# Editing a minibinder against a putative pre-16S rRNA nuclease

The target is a putative pre-16S rRNA nuclease from unclassified Chloroflexota, possibly a single domain of it: MRFLCLDLGRKRIGVAMSDETRLIATPIGTIQVRNQEQVFQEIVRLVETHQAVRLILGLPLRLNGQEGIESNRARTFAADLENYLSIPIDFMDERLTSVEAERIMLEAGVKRNKRRAKIDATAAALILQAYLDAERHSLKG

The starting design is a 93-residue minibinder: DEEEEDEDEDEEDDEKELEKIKEFMKLMNQLFDLLKDAVEGGEEDKEELKKVIKKIKKVSKEMDKEDVIIILVFFIIKFRRFKERFKEKKKKQ

Predicted complex (target, then binder):
């Protein structure tokens, strides 16, 4: 029973999938955004092909934890997408993984301006990995 | 024009890179578990640690540098948070 994760972008959406035991997240690709209907149909196909039982969306909150333009867009996207899916949609707060990661990458001299399909899918995989790690810690233990 | 041709070539390379990223993620999770066990006072398995690190180095040479760095950063953060919680536990005792 796999989880699917999306890293929402305006031009590209990164896609990742868990293994059957939900221990390891891996990238599986990117959806090129042409229009919302096309995107939703591709998501439905991914859910069906991989028999995903939950969809995770990254939630880009502001650093102080408040909603903003981007997080509101993510919530609207989810609300519209629910009409196409029979599986639940859950959110993953991106603040800690995004801010700290950017700081470390800047210190290491890694360029921030490069956005490629593989990078978006990797970001989705890292969001999903953080979600899986958090869920394991919350289960009765 | 040039963008379409680049996208076709990049798509095939991207699929190969995604498979390398998948393997790298698995190895990094194995490394994290070994390091976590060593910190918690478990037996340090130096031979298994060396094997996993060797595999990580091999796979990383075949990957784009940006993918390697992004994934390493994620696991560095994960391990840092683990160590912080472990130090807080020892400080209270």

The site spans a target strand around T26 and P27, the adjoining loop residue I24, and a largely helical surface from L96 to D133. Binder helix 1 initially lies against the strand and also reaches target K118, A125 and L126, while helix 3 covers much of the helical surface. All structures and effects on binding are computed rather than measured, and may be mistaken. Each round edits the running best, initially the starting design.

Round 1. The edits are E17D, L18V, K22I and R81M. The original residues touch target K118, P27, T26 and L96, respectively, and R81 also forms a salt bridge with target E100. The edited sequence is predicted to bind more loosely. No reliable placement emerges, so the loss cannot be traced to one edit.

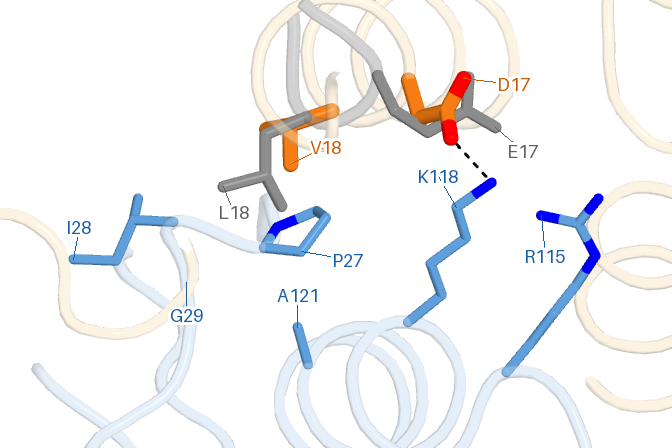
L18V and E17D near target P27, I28 and K118, with old side chains gray, new ones orange and target residues blue. Each close-up shows one of several predicted models, with close polar atoms joined by dashes; the text goes by what most predictions agree on, which may be fewer bonds.

Round 2. E17D, L18F, I21R and F74Q are combined. Binder E17 touches target K118, L18 and I21 rest on P27, and F74 lies against L126, Q129 and A130. The computed verdict is reduced binding. The bound arrangement is uncertain. Making two hydrophobic contact residues polar is a plausible cost, although neither edit is isolated.

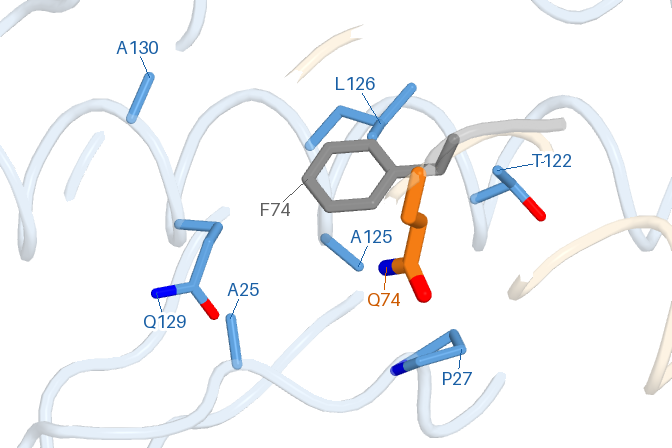
F74Q with target L126, Q129 and A130.

Round 3. F74W alone enlarges the ring that meets target L126, Q129 and A130. The variant is expected to show weaker binding than the running best. It cannot be positioned with confidence, but the result suggests that an indole fits this patch less well than a phenyl ring.

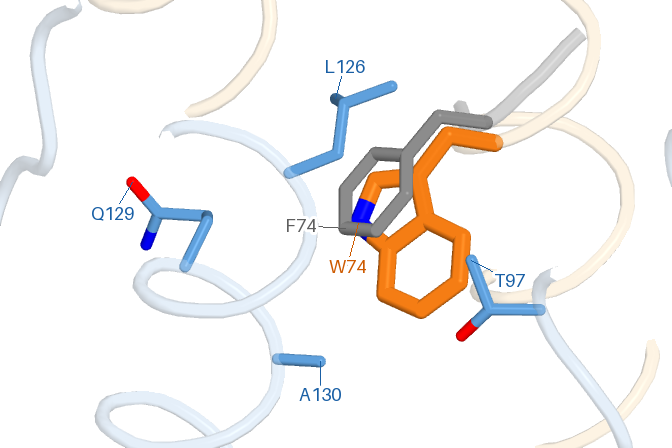
F74W beside target T97, L126, Q129 and A130.

Round 4. L18Q and I21V alter the binder residues on target P27, while F74W and I77V alter those on the L126 patch and on E100, A101 and I104. Against the running best, the computed outcome is negative for binding. The new contacts are unresolved. F74W is unfavorable alone, so little can be inferred about its companions.

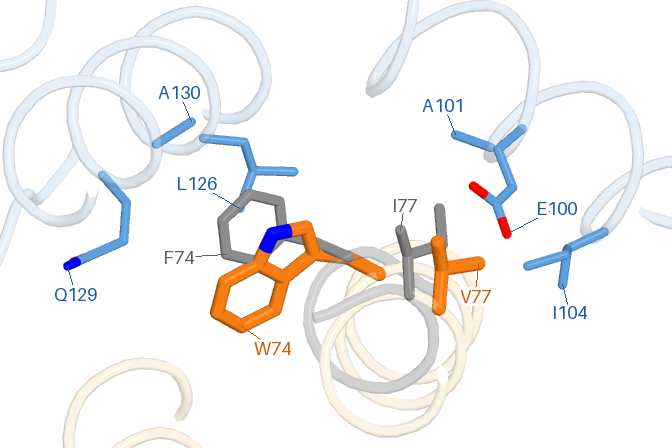
F74W and I77V, overlaid on the earlier design's pose, near target E100, I104, L126 and Q129.

Round 5. I71M places a longer, unbranched side chain where helix 3 touches target T122. The sequence containing it is predicted to bind more loosely. No dependable geometry results; the more rigid isoleucine may hold this contact better than a flexible methionine.

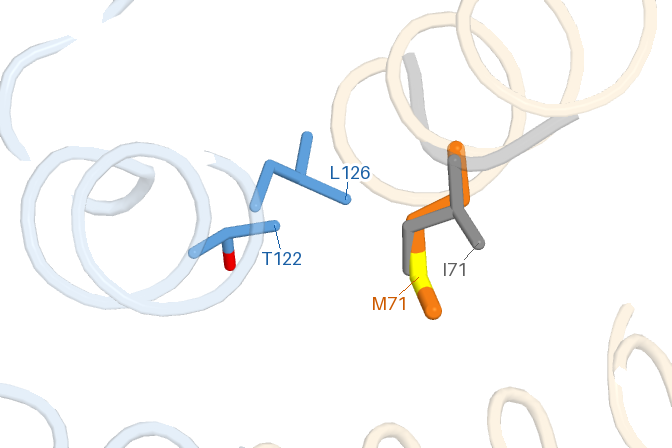
I71M next to target T122 and L126.

Round 6. Helix 3 receives E66K, D67T, V73I and I77P. The two acids only graze the target around I119, while V73 and I77 both touch target A101 and I104, and I77 also meets E100. The predicted verdict is essentially unchanged binding, and the edits are not kept. Binder K66 reaches target V110 and I73 meets M105, but T67 only brushes T122 and P77 has no lasting contact. Binder I69 leaves target V110, and R80 loses both its salt bridge to E100 and its proximity to the like-charged R103. Gains and losses may cancel.

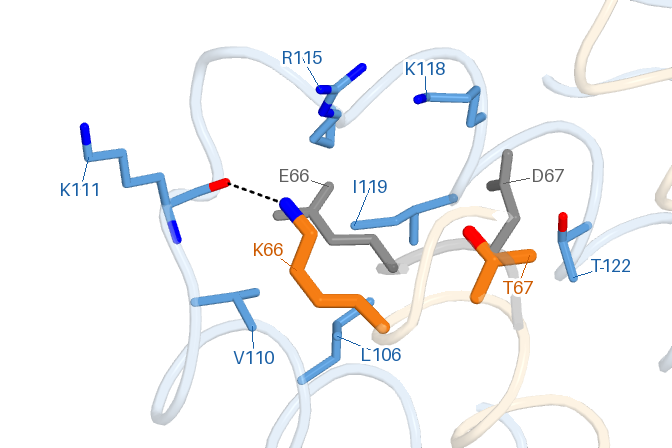
E66K and D67T near target V110, K111, I119 and T122.

Round 7. I76M changes a helix 3 residue with no persistent target contact. Binding is expected to be on par with the running best, which is retained. The methionine also stays clear of the target, probably explaining the indifference.

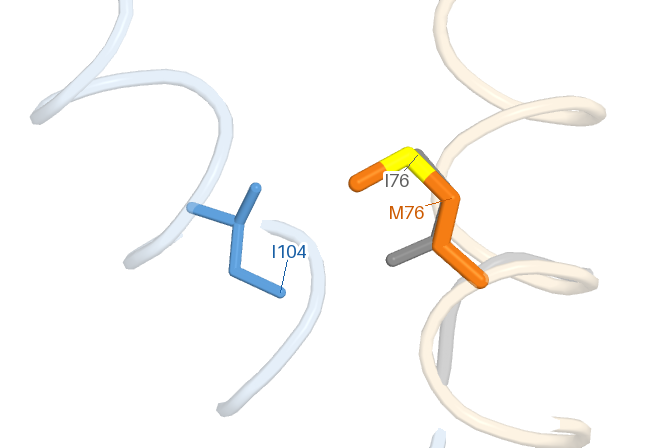
I76M with target I104.

Round 8. E17K, L18D, I70M and K78F replace residues touching target K118, P27, M105 and D133, respectively, with K78 forming a salt bridge. The modelled outcome is negative for binding. The variant has no trustworthy placement. A lysine facing target K118 and a carboxylate against the proline ring are both possible liabilities, but their effects cannot be separated.

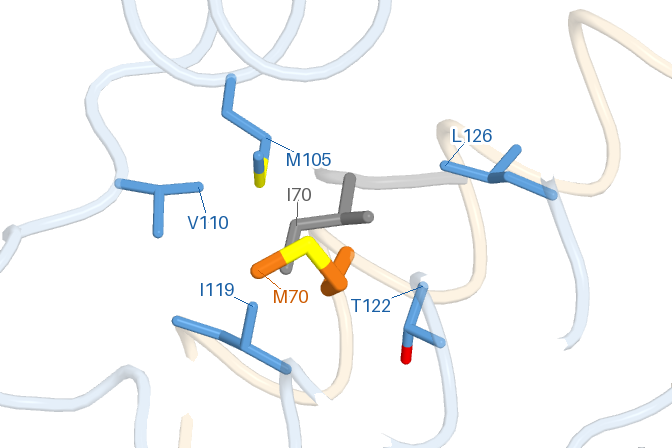
I70M among target M105, I119, T122 and L126.

Round 9. M25V shortens the helix 1 residue lying against target A125 and L126. This sequence is predicted to hold the target more loosely. Its contacts cannot be assigned, but valine may lack the necessary reach, and its β-branching is less favorable in a helix.

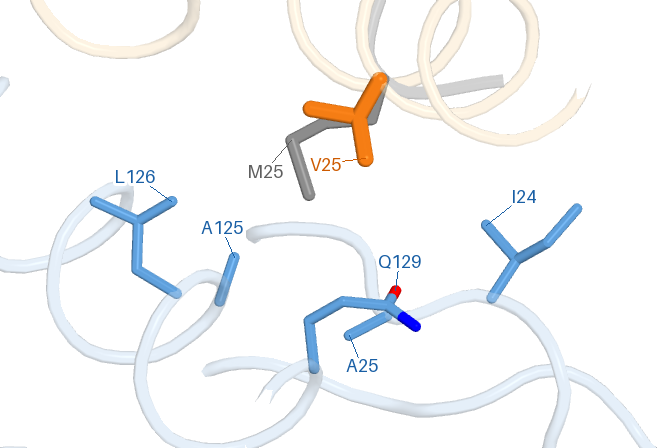
M25V near target A125, L126 and Q129.

Round 10. M25I puts isoleucine at the same contact with target A125 and L126. The computed verdict is reduced binding. The geometry is again uncertain. Isoleucine resembles methionine in volume, so the position seems to need length or flexibility as well as nonpolar bulk.

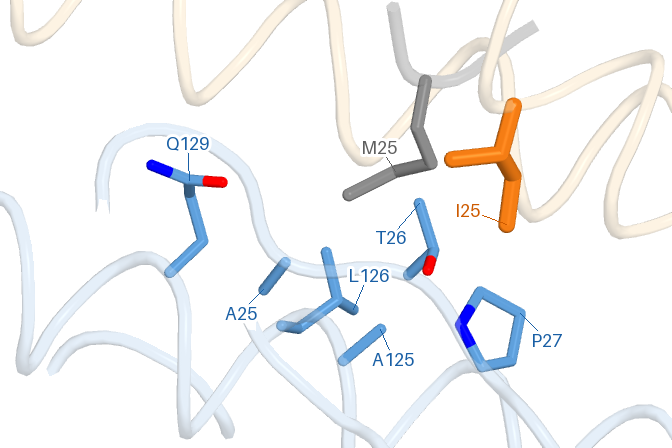
M25I with target P27, A125 and L126.

Round 11. L18A trims a helix 1 side chain that rests on target P27. The variant is expected to bind more weakly than the running best. No firm placement is found. Leucine probably buries surface on the proline ring that a methyl group cannot cover.

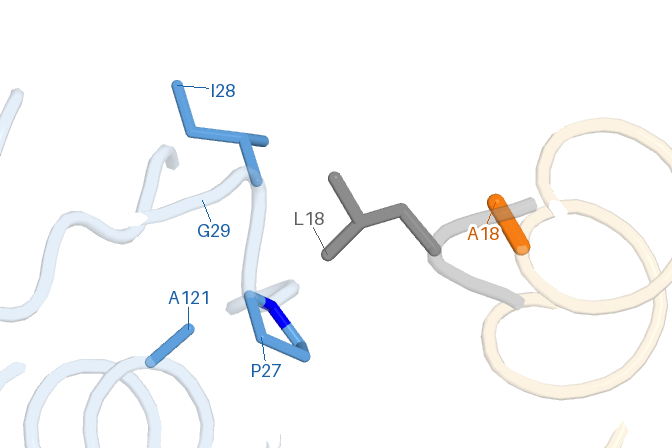
L18A beside target P27, I28, G29 and A121.

Round 12. D14F replaces a helix 1 acid that only brushes target A117 and K118. Against the running best, the computed outcome is strongly positive for binding, and D14F is carried forward. The ring settles against target G29, A117 and K118. Elsewhere, binder D67 gains a hydrogen bond to target T122, and I70 reaches L126. Glycine, alanine and the aliphatic stem of lysine likely offer a shallow surface that suits a phenyl ring far better than a short carboxylate.

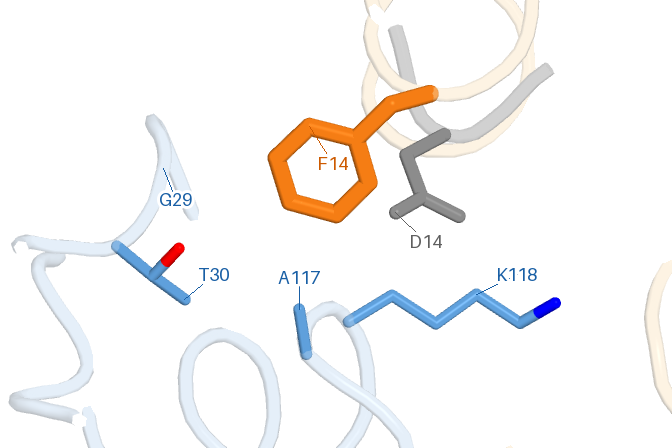
D14F with target G29, T30, A117 and K118.

Round 13. The edits are E3D, E17D, I70M and K78Q. Binder E3 sits in a loop without steady contact, E17 touches target K118, I70 touches L126, and K78 pairs with D133 close to the like-charged R136. This sequence is predicted to bind more tightly and becomes the running best. Binder D17 adds a salt bridge to target K118, and M70 spreads across T122, A123 and L126. D3 remains free, and Q78 hardly engages the target. Binder R85 gains target H137 and K36 approaches R136, while D64 loses its packing on K118 and D67 its hydrogen bond. The new salt bridge and broader packing are plausible contributors, though no edit is isolated.

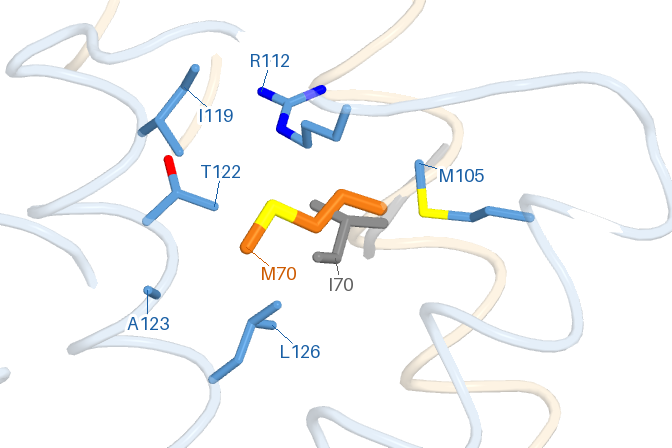
I70M among target I119, T122, A123 and L126.

Round 14. F14K, I21R, M25Q and R85K are made together. Binder F14 covers target G29, A117 and K118, I21 touches P27, M25 meets L126 and Q129, and R85 hydrogen-bonds to H137. The predicted verdict is sharply reduced binding. No reliable complex emerges. Replacing three hydrophobic residues with polar or charged ones probably dismantles the contact face of helix 1.

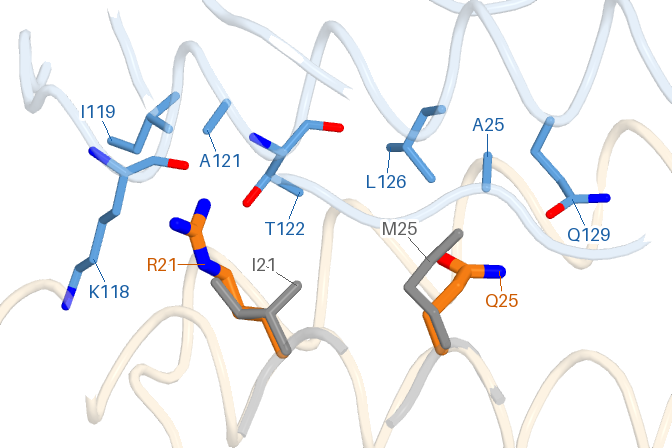
M25Q and I21R, overlaid on the earlier design's pose, near target K118, T122, L126 and Q129.

Round 15. N29H changes a helix 1 residue that touches target I24 and hydrogen-bonds to Q129. The variant is expected to show weaker binding than the running best. Histidine keeps the I24 contact but loses the hydrogen bond, and binder M25 also parts from target Q129. The smaller amide appears better placed to pair with that glutamine.

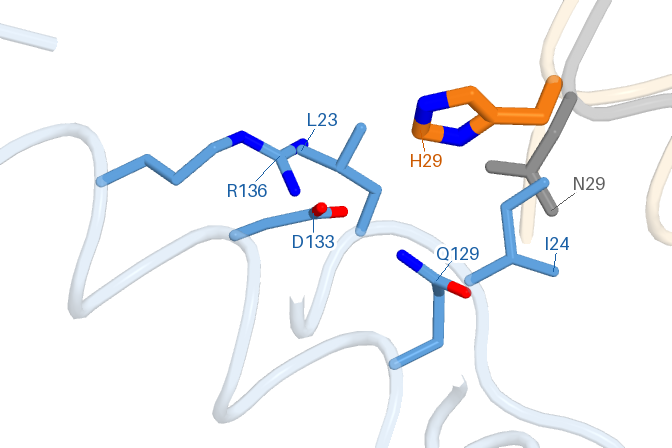
N29H near target I24, Q129 and D133.

Round 16. V73N puts an amide where helix 3 rests on target A101 and I104. The computed outcome is strongly positive for binding, and this variant becomes the running best. N73 hydrogen-bonds to target E102, and the binder shifts. Its E66 now lies against target L106 and I119 and forms a salt bridge with R115, while binder I69, F74 and I77 release target V110, T97 and E100, respectively. The gain probably reflects the reseated helix as well as the hydrogen bond.

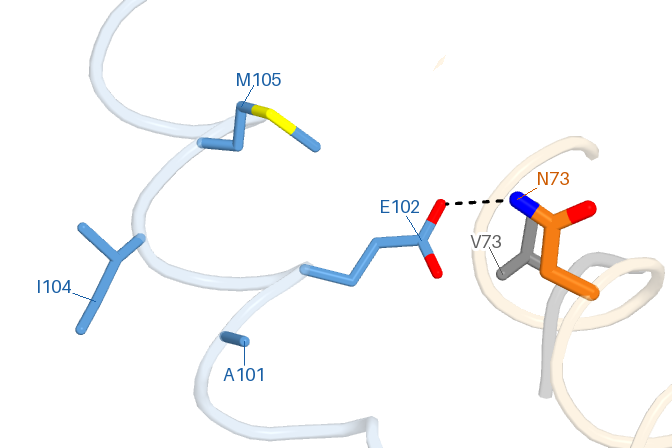
V73N with target A101, E102, I104 and M105.

Round 17. D67I replaces a helix 3 acid that now forms a salt bridge with target K118. The sequence containing it is predicted to bind more loosely. Isoleucine touches target K118 and T122 but cannot pair with the charge, and binder E66 loses target I119. The added packing apparently does not repay the lost bridge, which had not yet formed when D67T was tolerated in round 6.

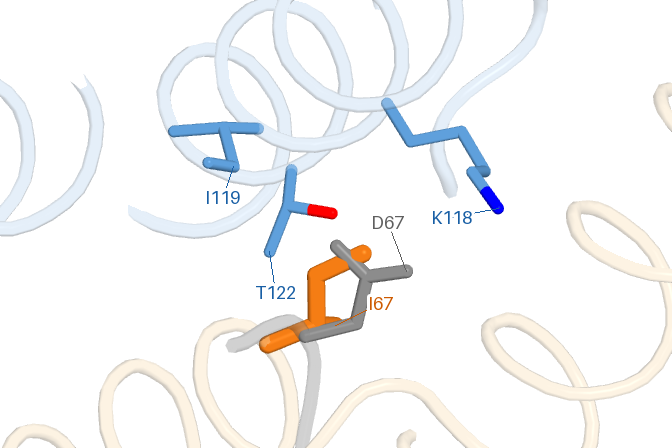
D67I beside target K118, I119 and T122.

Round 18. I69R alters a helix 3 residue in marginal contact with target E102 and L106. The modelled verdict is greatly reduced binding. The binder adopts a different pose, in which arginine finds no steady partner. The local contacts do not explain so large a loss.

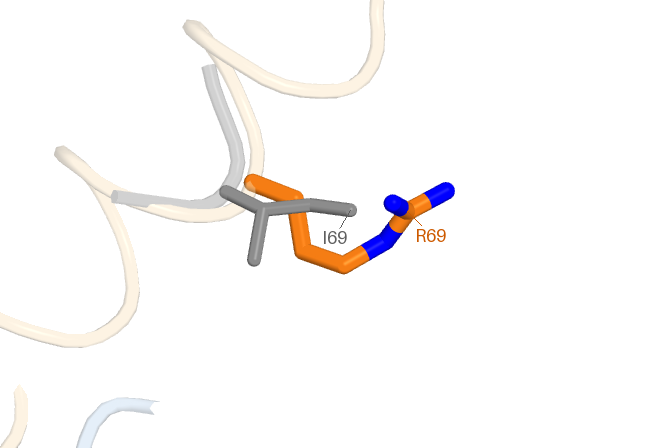
I69R, with the old binder overlaid on the new pose and no target residue near enough to draw.

Round 19. E5Q, L18M, D64E and F74A are combined. Binder E5 has no steady contact, L18 touches target P27 and I28, loop residue D64 bridges to R115 and K118, and F74 lies against V99, L126, Q129 and A130. The variant is expected to bind far more weakly than the running best. Q5 stays free, and M18 touches target P27 and K118. E64 loses both salt bridges, and A74 retains only target L126. These losses likely outweigh new contacts from binder M25, F75 and Q78, although no single edit can be blamed.

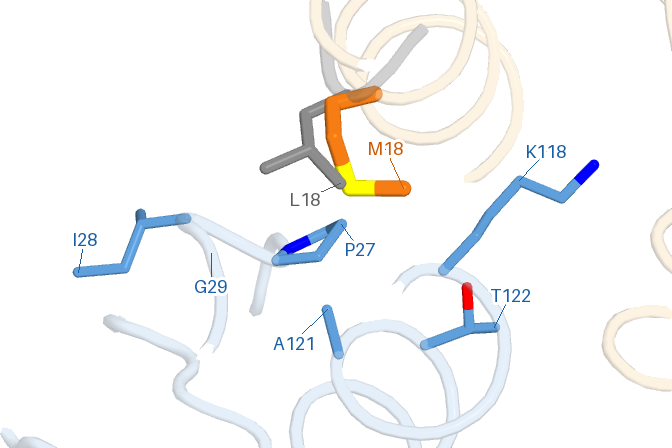
L18M near target P27, I28 and K118.

The best design overall comes from round 16 and carries E3D, D14F, E17D, I70M, V73N and K78Q. It is predicted to bind far better than the starting design, with a confidently modelled interface.

Its sequence is: DEDEEDEDEDEEDFEKDLEKIKEFMKLMNQLFDLLKDAVEGGEEDKEELKKVIKKIKKVSKEMDKEDVIMILNFFIIQFRRFKERFKEKKKKQ

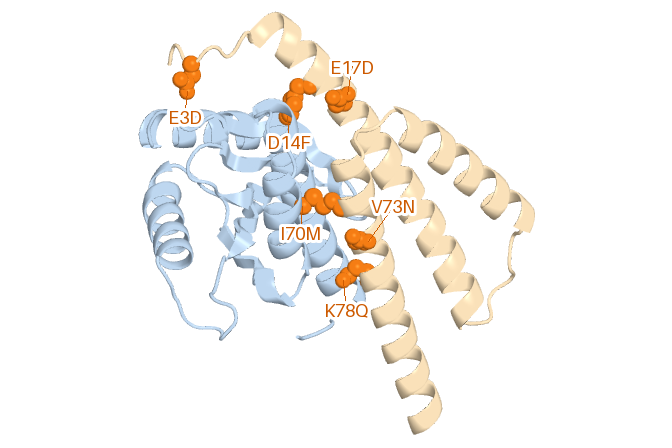
The whole final complex, with the target pale blue, the binder pale orange and side chains that differ from the start as orange spheres.

On binder helix 1, the predictions favor a hydrophobic face: an aromatic ring at 14 against target G29, A117 and K118, leucine at 18 and isoleucine at 21 over P27, and a long, unbranched methionine at 25 reaching L126. On helix 3, they favor isoleucine at 71 and phenylalanine at 74, around target T122, L126 and A130. Binder M70 packs broadly beside them, although its benefit is seen only alongside other edits.

Around this core, the predictions favor matched polar partners. Asparagines at binder positions 29 and 73 hydrogen-bond to target Q129 and E102. Acids at 17, 64, 66 and 67 meet the positive patch formed by target R115 and K118, with the most direct support for D67.

The predictions argue against making the hydrophobic face of helix 1 polar, truncating binder L18, β-branching at 25, histidine at 29, arginine at 69, methionine at 71, enlarging or removing the ring at 74, and trading a salt bridge to target K118 for nonpolar contact.